The starting design was a 121-residue nanobody modelled against a mostly helical site on cytidylate kinase from a Candidatus Lokiarchaeota archaeon.

Target sequence: MNLVITIAGAHGTGKTTIGKKLSEHFGLQYNSAGQIFRKMAQEQDMTCSEFNEYACDNPEIDKDIDNRTKNLAKTGNVVLDGTLSAWLTHDISTINILFTTPLEIRIERIAERDKLDLDKAKEETLEREQLEKNRFKELYNINITDYSIYDIIINTHTFDINSIMNILITAIEEIKDNNDSNNK

Starting nanobody: QVQLQESGGGLEQPGGSLRLSCATSGVSLSSLLPGWYRQAPGKQRELVATFITRREIEYADFVEGRFTISRDNAKNTVYLQMNGLRPEDTAVYYCHAYHLRLAISEITHYWGQGTQVTVSS

Backbone model:
Amino acid sequence: MNLVITIAGAHGTGKTTIGKKLSEHFGLQYNSAGQIFRKMAQEQDMTCSEFNEYACDNPEIDKDIDNRTKNLAKTGNVVLDGTLSAWLTHDISTINILFTTPLEIRIERIAERDKLDLDKAKEETLEREQLEKNRFKELYNINITDYSIYDIIINTHTFDINSIMNILITAIEEIKDNNDSNNK
Amino acid sequence: QVQLQESGGGLEQPGGSLRLSCATSGVSLSSLLPGWYRQAPGKQRELVATFITRREIEYADFVEGRFTISRDNAKNTVYLQMNGLRPEDTAVYYCHAYHLRLAISEITHYWGQGTQVTVSS
């Protein structure tokens, strides 16, 4: 069975670490929108900074990232890391996973990582998340707070990483078993 | 390479008006979401007005309907019309713009060098 796993989560949830561990466990390719963007910059013989400025006046670059994400899903055996991944590939994904962490904990982690005072980290995080919500609605007609597209929503503060991995591996194996039963 | 250049600051009387302008170069203004911030001496920089989508605008509460942000994408210029000026509006006003690249969840901010607005007491 070809596995197509999507993962999403706000900054401060630890989703990238978990996504990479899932890809190692199941022998899958790990891909993020950031990695796709960096590859596109290399293809144009640009640094990421140069390509980011180029992309400001070339809005098709974001659509190209979306199309590459869809093509990776069609190839299969992939973990797709990105907010849009579930929305772009829900028709063929095996499982869509959302990672959550309470807002106050995410802000603490972001403040420590970025060496910001806590009130500033909170202000910037809330502003970023509202801007993202508005732009997803404007450009894609997607309400990113509609969690119904996700098969699993898991709190990364409540569980340590080994527990999260055990939960997710079990869920993915159950889906594989159900799909095998339906093919019988 | 992206540059924002403010103009239009100066000295004004209470109740007066000023119009600030910000010229954008190095990238099309239509690719950005522009705004205005201000910083009074000894204070932190604070939002005055900003586009949050291509059409939606957020104003700080202290604006109280006195200021209007606008943009002319063809001229790569963003404006702040300031009416009903008060002494507490005295500050350096900064042009700001940002780009949010949704696919990779990255925000890039651009700042001007600021223009002084002084309202006599």
């Amino acid at each position: 069975m070809n596995l197509v796993i999507t993962i999403a989560g706000a900054h401060g949830t630890g989703k990238t670490t978990i996504g990479k561990k899932l890809s190692e466990h199941f022998g899958l390719q790990y891909n993020s929108a950031g990695q796709i963007f960096r590859k596109m910059a290399q293809e144009q013989d640009m640094t990421c900074s140069e390509f980011n400025e180029y992309a400001c006046d070339n809005p098709e670059i974001d659509k190209d990232i979306d199309n590459r994400t869809k093509n990776l899903a069609k190839t299969g055996n992939v973990v797709l890391d990105g907010t849009l991944s579930a929305w772009l590939t829900h028709d063929i994904s095996t499982i869509n996973i959302l990672f959550t962490t309470p807002l106050e904990i995410r802000i603490e982690r972001i403040a420590e990582r970025d060496k910001l005072d806590l009130d500033k980290a909170k202000e910037e995080t809330l502003e970023r998340e509202q801007l993202e919500k508005n732009r997803f609605k404007e450009l894609y007609n997607i309400n990113i707070t509609d969690y119904s597209i996700y098969d699993i929503i898991i709190n990364t503060h409540t569980f340590d990483i080994n527990s999260i991995m055990n939960i997710l591996i079990t869920a993915i194996e159950e889906i594989k078993d159900n799909n095998d039963s339906n093919n019988k | 390479q992206v540059q924002l250049q403010e103009s239009g600051g100066g000295l004004e009387q209470p109740g007066g008006s000023l119009r600030l302008s910000c010229a954008t170069s190095g990238v099309s203004l239509s690719s950005l979401l522009p705004g205005w911030y201000r910083q009074a001496p000894g204070k932190q920089r604070e939002l005055v007005a900003t586009f949050i989508t291509r059409r939606e605008i957020e104003y700080a509460d202290f604006v109280e309907g006195r200021f209007t942000i606008s943009r002319d994408n063809a001229k790569n210029t963003v404006y702040l019309q300031m009416n009903g000026l008060r002494p507490e509006d005295t500050a350096v006003y900064y042009c700001h713009a940002y780009h949010l690249r949704l696919a990779i969840s990255e925000i890039t901010h651009y700042w001007g060098q600021g223009t002084q607005v002084t309202v006599s007491s």

All structures and binding effects here were computed, not measured. Residues are numbered sequentially along each chain, not by an antibody scheme.

The nanobody leaned mainly on CDR3, which laid hydrophobic side chains against the target's helices and made polar contacts through R101, S105 and T108. CDR1 rested beside target C56 and D57, while R54 of CDR2 sat near the like-charged target R135. Each mutant was built on the best design so far, the incumbent, and compared with it.

H99Y replaced a CDR3 histidine that lay against target C56. The predicted verdict for binding was a large improvement, and the mutant became the incumbent. Tyrosine kept the C56 contact and reached target R135, while binder T53 and R54 settled against target N134 and E138, respectively. A more hydrophobic side chain may have suited the surface around C56.

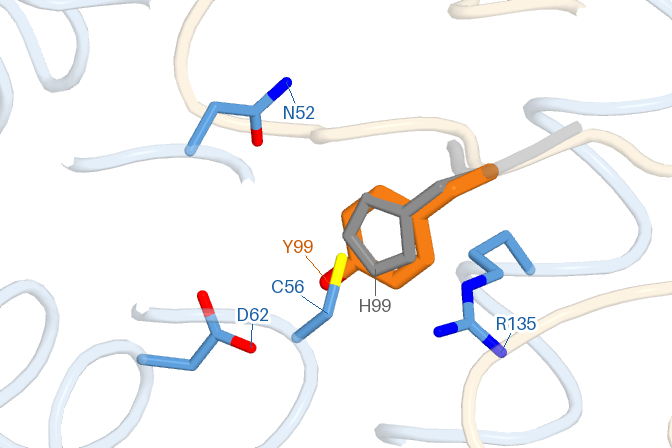
H99Y near target N52, C56, D62 and R135, with the old side chain gray, the new one orange and target residues blue. Dashes in these pictures mark polar contacts in a single prediction; the description keeps to bonds found in a majority of the models.

L102S and Y110K changed a CDR3 leucine nestled against target E132, R135 and F136, and a tyrosine that grazed target E53. With the incumbent as the baseline, the pair sharply lowered predicted affinity and was dropped. No reliable bound arrangement emerged. Serine probably could not cover the nonpolar surface that leucine had, though Y110K may have contributed.

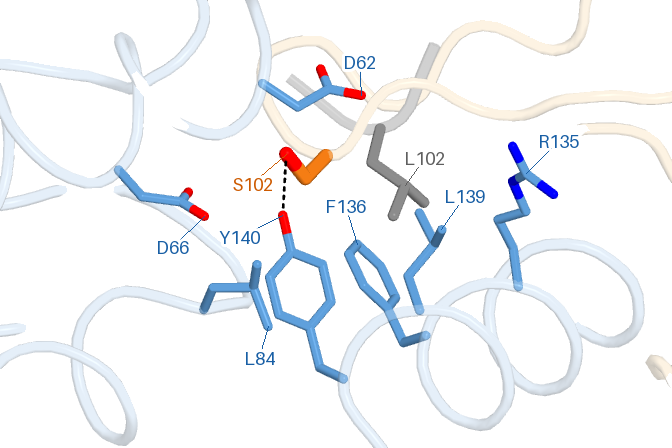
L102S amid target residues including R135, F136, L139 and Y140.

R54Y and S105Y removed a CDR2 arginine, now salt-bridged to target E138, and a CDR3 serine hydrogen-bonded to target H11, E132 and, through its backbone, R128. Modelled binding strength seemed far lower than for the incumbent, so neither was kept. The complex was too uncertain to interpret, and either tyrosine could have disrupted polar contacts.

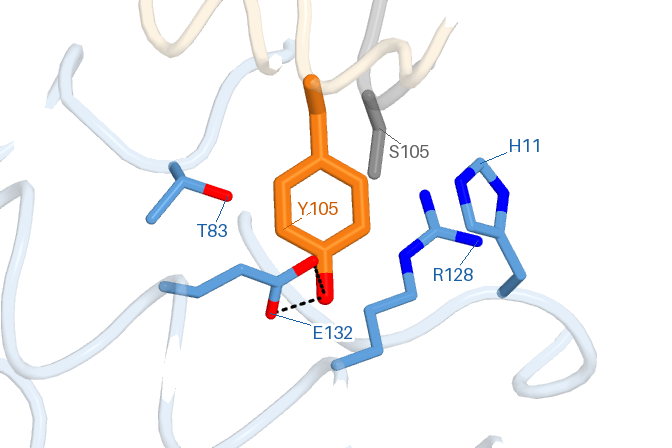
S105Y with target H11, T83, R128 and E132.

L102K altered only the leucine beside target E132, R135 and F136. Engineered into the incumbent, it greatly loosened predicted binding and was discarded. The mutant could not be placed reliably. Although E132 offered an opposite charge, lysine was probably a poor match for the ring of F136 and the positive R135.

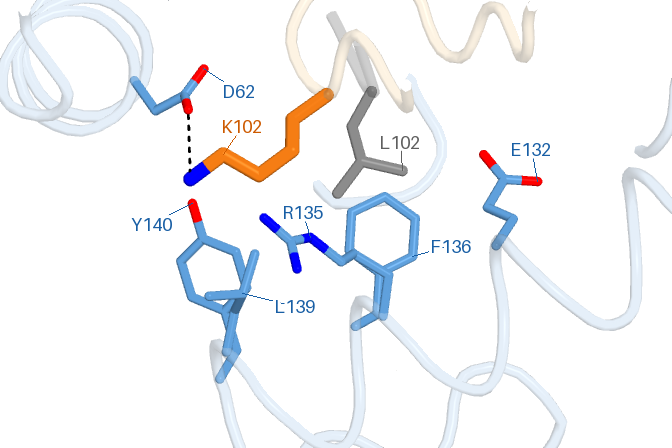
L102K among target D62, E132, R135, F136, L139 and Y140.

S105Y was then tried alone, replacing the serine bonded to target H11, R128 and E132. When it went into the binder, computed affinity fell steeply, and the incumbent stood. No trustworthy contacts could be read, but this substitution was damaging even without R54Y. A bulky ring likely could not fit where the small hydroxyl group had.

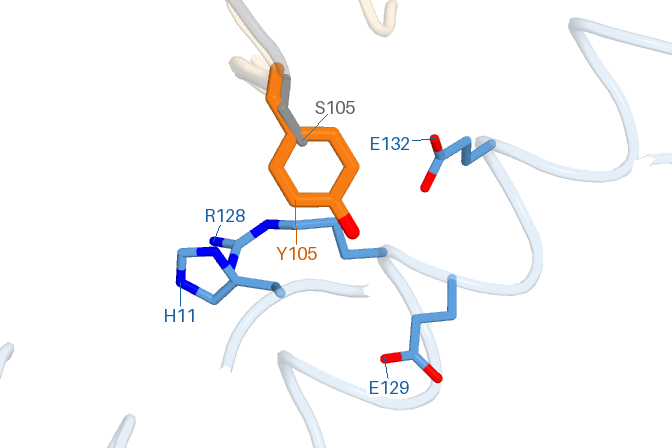
S105Y beside target H11, R128, E129 and E132.

R101F and I104V changed CDR3 residues that both touched target F37. The arginine also lay against target A55, hydrogen-bonded to N52 and formed a salt bridge with D62. The predicted verdict was severe impairment, and both were rejected. The binding geometry was unresolved. Phenylalanine cannot make arginine's polar bonds, a plausible cause, though the part played by I104V was unknown.

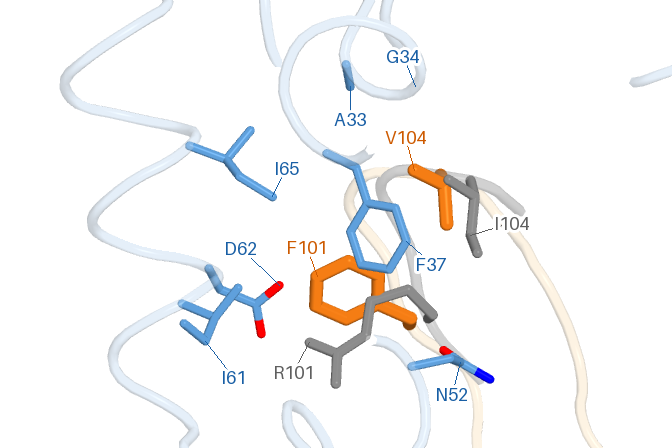
R101F and I104V with target residues including G34, F37, N52 and D62.

L102F and S105I enlarged the leucine against target F136 and the serine bonded to target H11 and E132. Relative to the incumbent, they lowered expected affinity drastically and were set aside. No dependable complex resulted. Isoleucine lacks serine's hydroxyl, and either larger residue might have crowded the loop, so phenylalanine could not be judged separately.

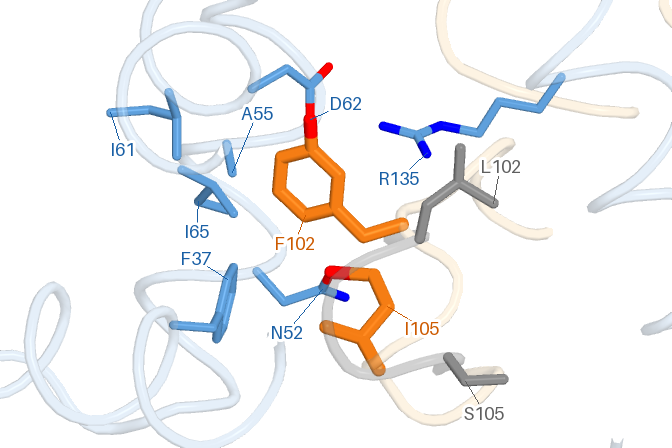
L102F and S105I with target residues including F37, N52, D62 and R135.

Y98V and I104F shrank a CDR3 residue resting on target L131 and enlarged the one touching target F37. Predicted binding seemed much weaker than for the incumbent, which stayed. The nanobody found no convincing placement. Lost coverage of L131 or crowding near F37 could each have been responsible.

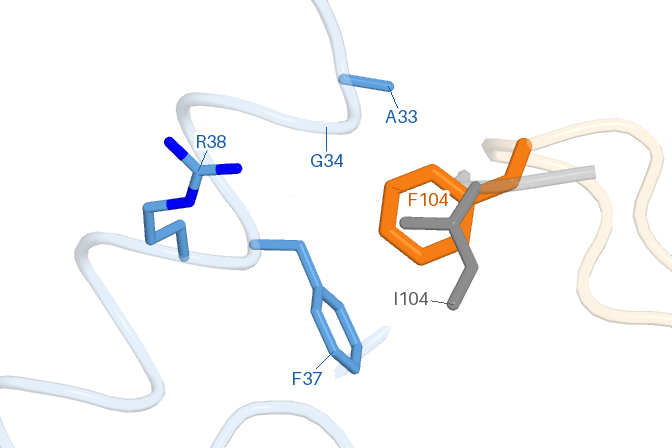
I104F beside target A33, G34, F37 and R38.

Y99V exchanged the recently acquired tyrosine, which touched target C56 and R135. Built into the incumbent, it roughly preserved modelled binding, and Y99 was retained. Valine touched only C56. This suggested that the earlier gain required neither an aromatic ring nor the R135 contact, and owed more to replacing histidine with something less polar.

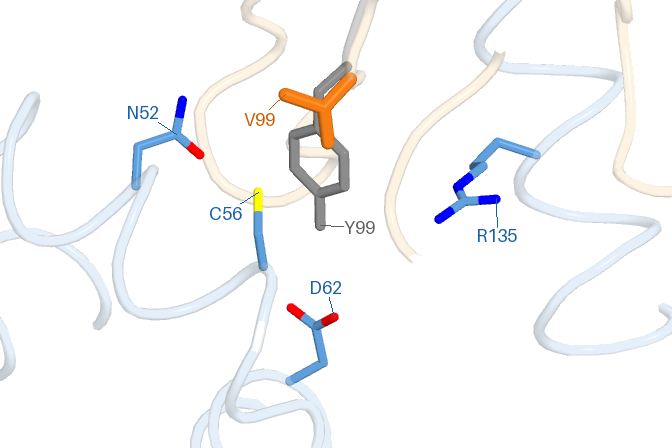
Y99V near target N52, C56, D62 and R135.

R101E reversed the charge paired with target D62, while I107P replaced a CDR3 isoleucine lying along target R128. With both in the binder, predicted affinity plunged, and neither was carried forward. The model gave no credible interface. Glutamate may have repelled D62, and proline may have distorted the loop.

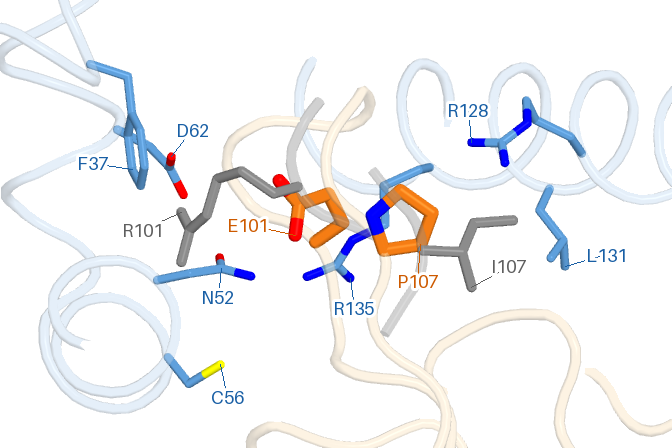
R101E and I107P, laid onto the earlier design's pose, with target residues including F37, N52, D62 and R128.

L33Y and L100V changed a CDR1 leucine with no stable target contact and a CDR3 leucine against target L131, E132 and R135. The computed verdict was improvement, making this mutant the incumbent. Y33 lay against target R135 and hydrogen-bonded to it and to E138. V100 kept its predecessor's partners, and binder V2 met target E53. Tyrosine's reach and hydroxyl offered a likely explanation, although neither substitution was tested alone.

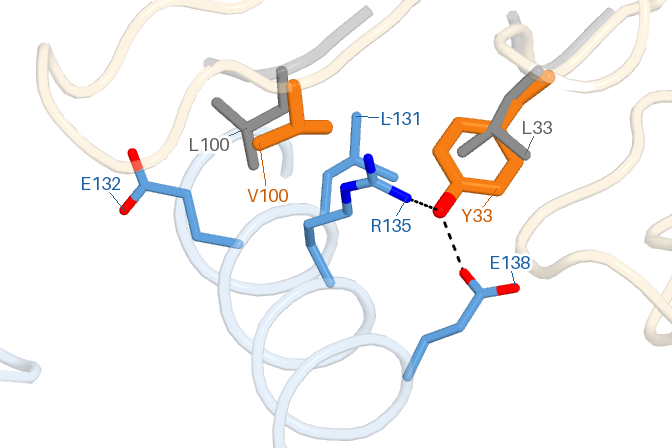
L33Y and L100V with target L131, E132, R135 and E138.

S31I and I107V replaced a CDR1 serine hydrogen-bonded to target D57 and the C56 backbone, and the isoleucine now touching target R128 and L131. Against the incumbent baseline, they lowered predicted affinity and were dropped. V107 kept its partners, but I31 only leaned on C56. Binder S28 lost its backbone bond to D57 and binder V2 left target E53, although binder S105 gained contact with target H11. The lost CDR1 hydrogen bonds seemed the likelier cause.

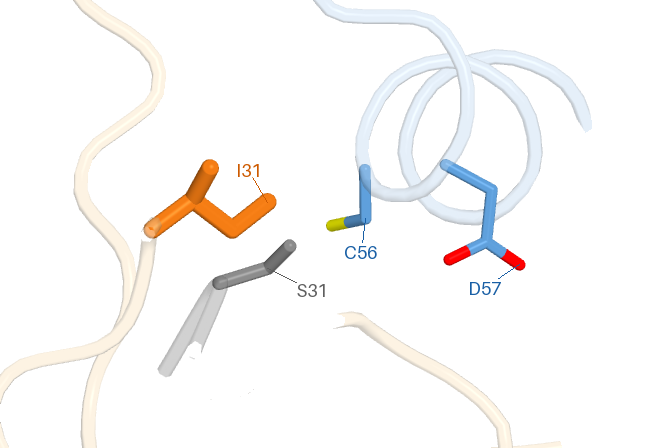
S31I next to target C56 and D57.

V27L lengthened a CDR1 residue on target C56, and E106K reversed a CDR3 charge that only brushed target E132. Modelled binding strength seemed higher than for the incumbent, and both were adopted. L27 still touched C56, while K106 skimmed target N52 and E132. Binder S105 gained a hydrogen bond to target H11 and binder V2 left target E53, but both shifts had also occurred in the previous mutant. The contacts thus explained little, though relief of repulsion near E132 was one possibility.

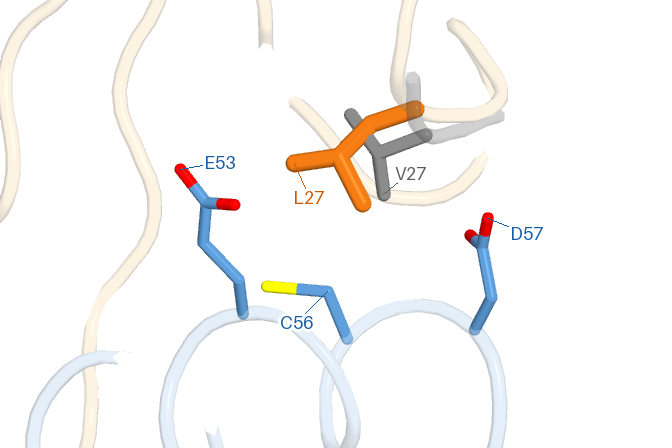
V27L beside target E53, C56 and D57.

Y33K and L102S replaced the tyrosine bonded to target R135 and E138 and the leucine against target E132, R135 and F136. Engineered into the incumbent, they loosened predicted binding severely and were rejected. The bound position was again unclear. Every mutant lacking L102 had fared similarly, suggesting that its packing mattered, though lysine near R135 might have added repulsion.

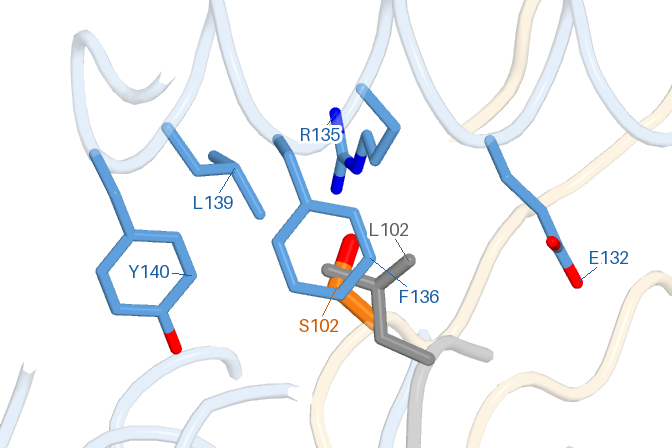
L102S with target E132, R135, F136, L139 and Y140.

I57A trimmed a CDR2 isoleucine that had no lasting contact with the target. When it was introduced, expected affinity held about level, and the incumbent remained. Alanine made no persistent contact either, consistent with a position outside the interface.

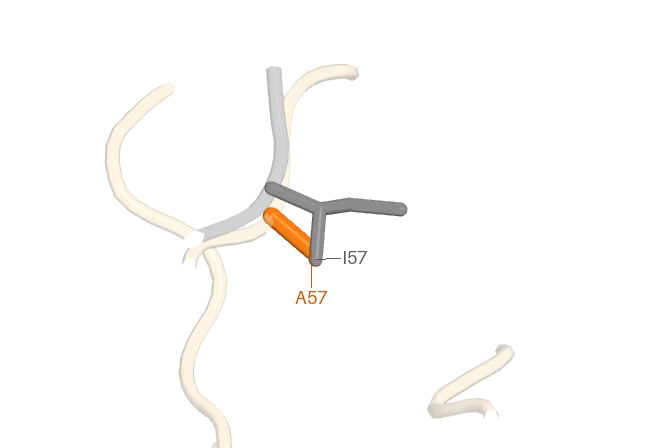
I57A, with no target residue close enough to be drawn.

I107R put a positive charge in place of the isoleucine against target R128 and L131. The predicted verdict was a large impairment, so isoleucine stayed. No reliable complex was obtained. Isoleucine can lie along the nonpolar stem of an arginine, whereas a second arginine probably brought repulsion and excess bulk.

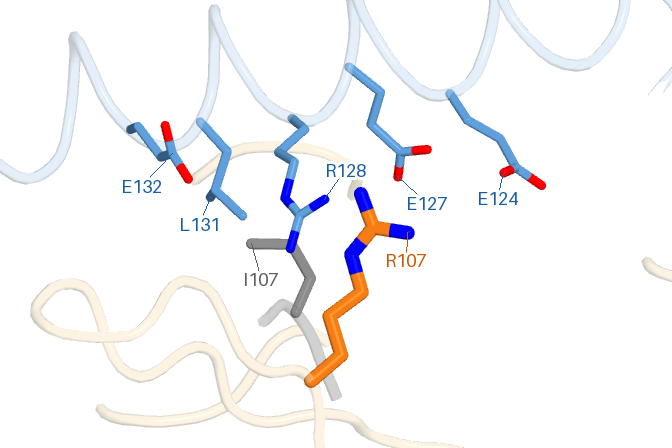
I107R among target E124, E127, R128, L131 and E132.

The best design overall carried V27L, L33Y, H99Y, L100V and E106K, and was predicted to bind far better than the start, with a confidently modelled interface.

Final nanobody: QVQLQESGGGLEQPGGSLRLSCATSGLSLSSLYPGWYRQAPGKQRELVATFITRREIEYADFVEGRFTISRDNAKNTVYLQMNGLRPEDTAVYYCHAYYVRLAISKITHYWGQGTQVTVSS

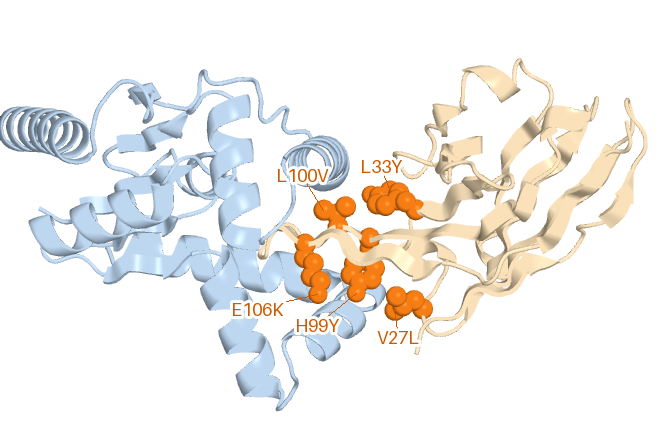
The whole final complex, with the target pale blue, the binder pale orange and side chains that differ from the start as orange spheres.

For this target, the predictions favored a binder that kept its CDR3 core: arginine at 101 for target N52 and D62, leucine at 102 against target F136, a small hydrogen-bonding serine at 105 between target H11 and E132, and an aliphatic residue at 107 along target R128 and L131. Single substitutions supported the choices at 102, 105 and 107, whereas the case for binder R101, Y98 and I104 rested on paired changes.

Around that core, the models preferred tyrosine or valine to histidine at 99, and hydrogen-bonding side chains at 31 and 33 for target D57, R135 and E138. Binder Y33 was favored together with V100, and L27 together with K106. The changes to avoid, by these predictions, were lysine or serine at 102, bulk at 105, positive charge at 107, and probably any loss of the polar bonds made by binder S31 and R101.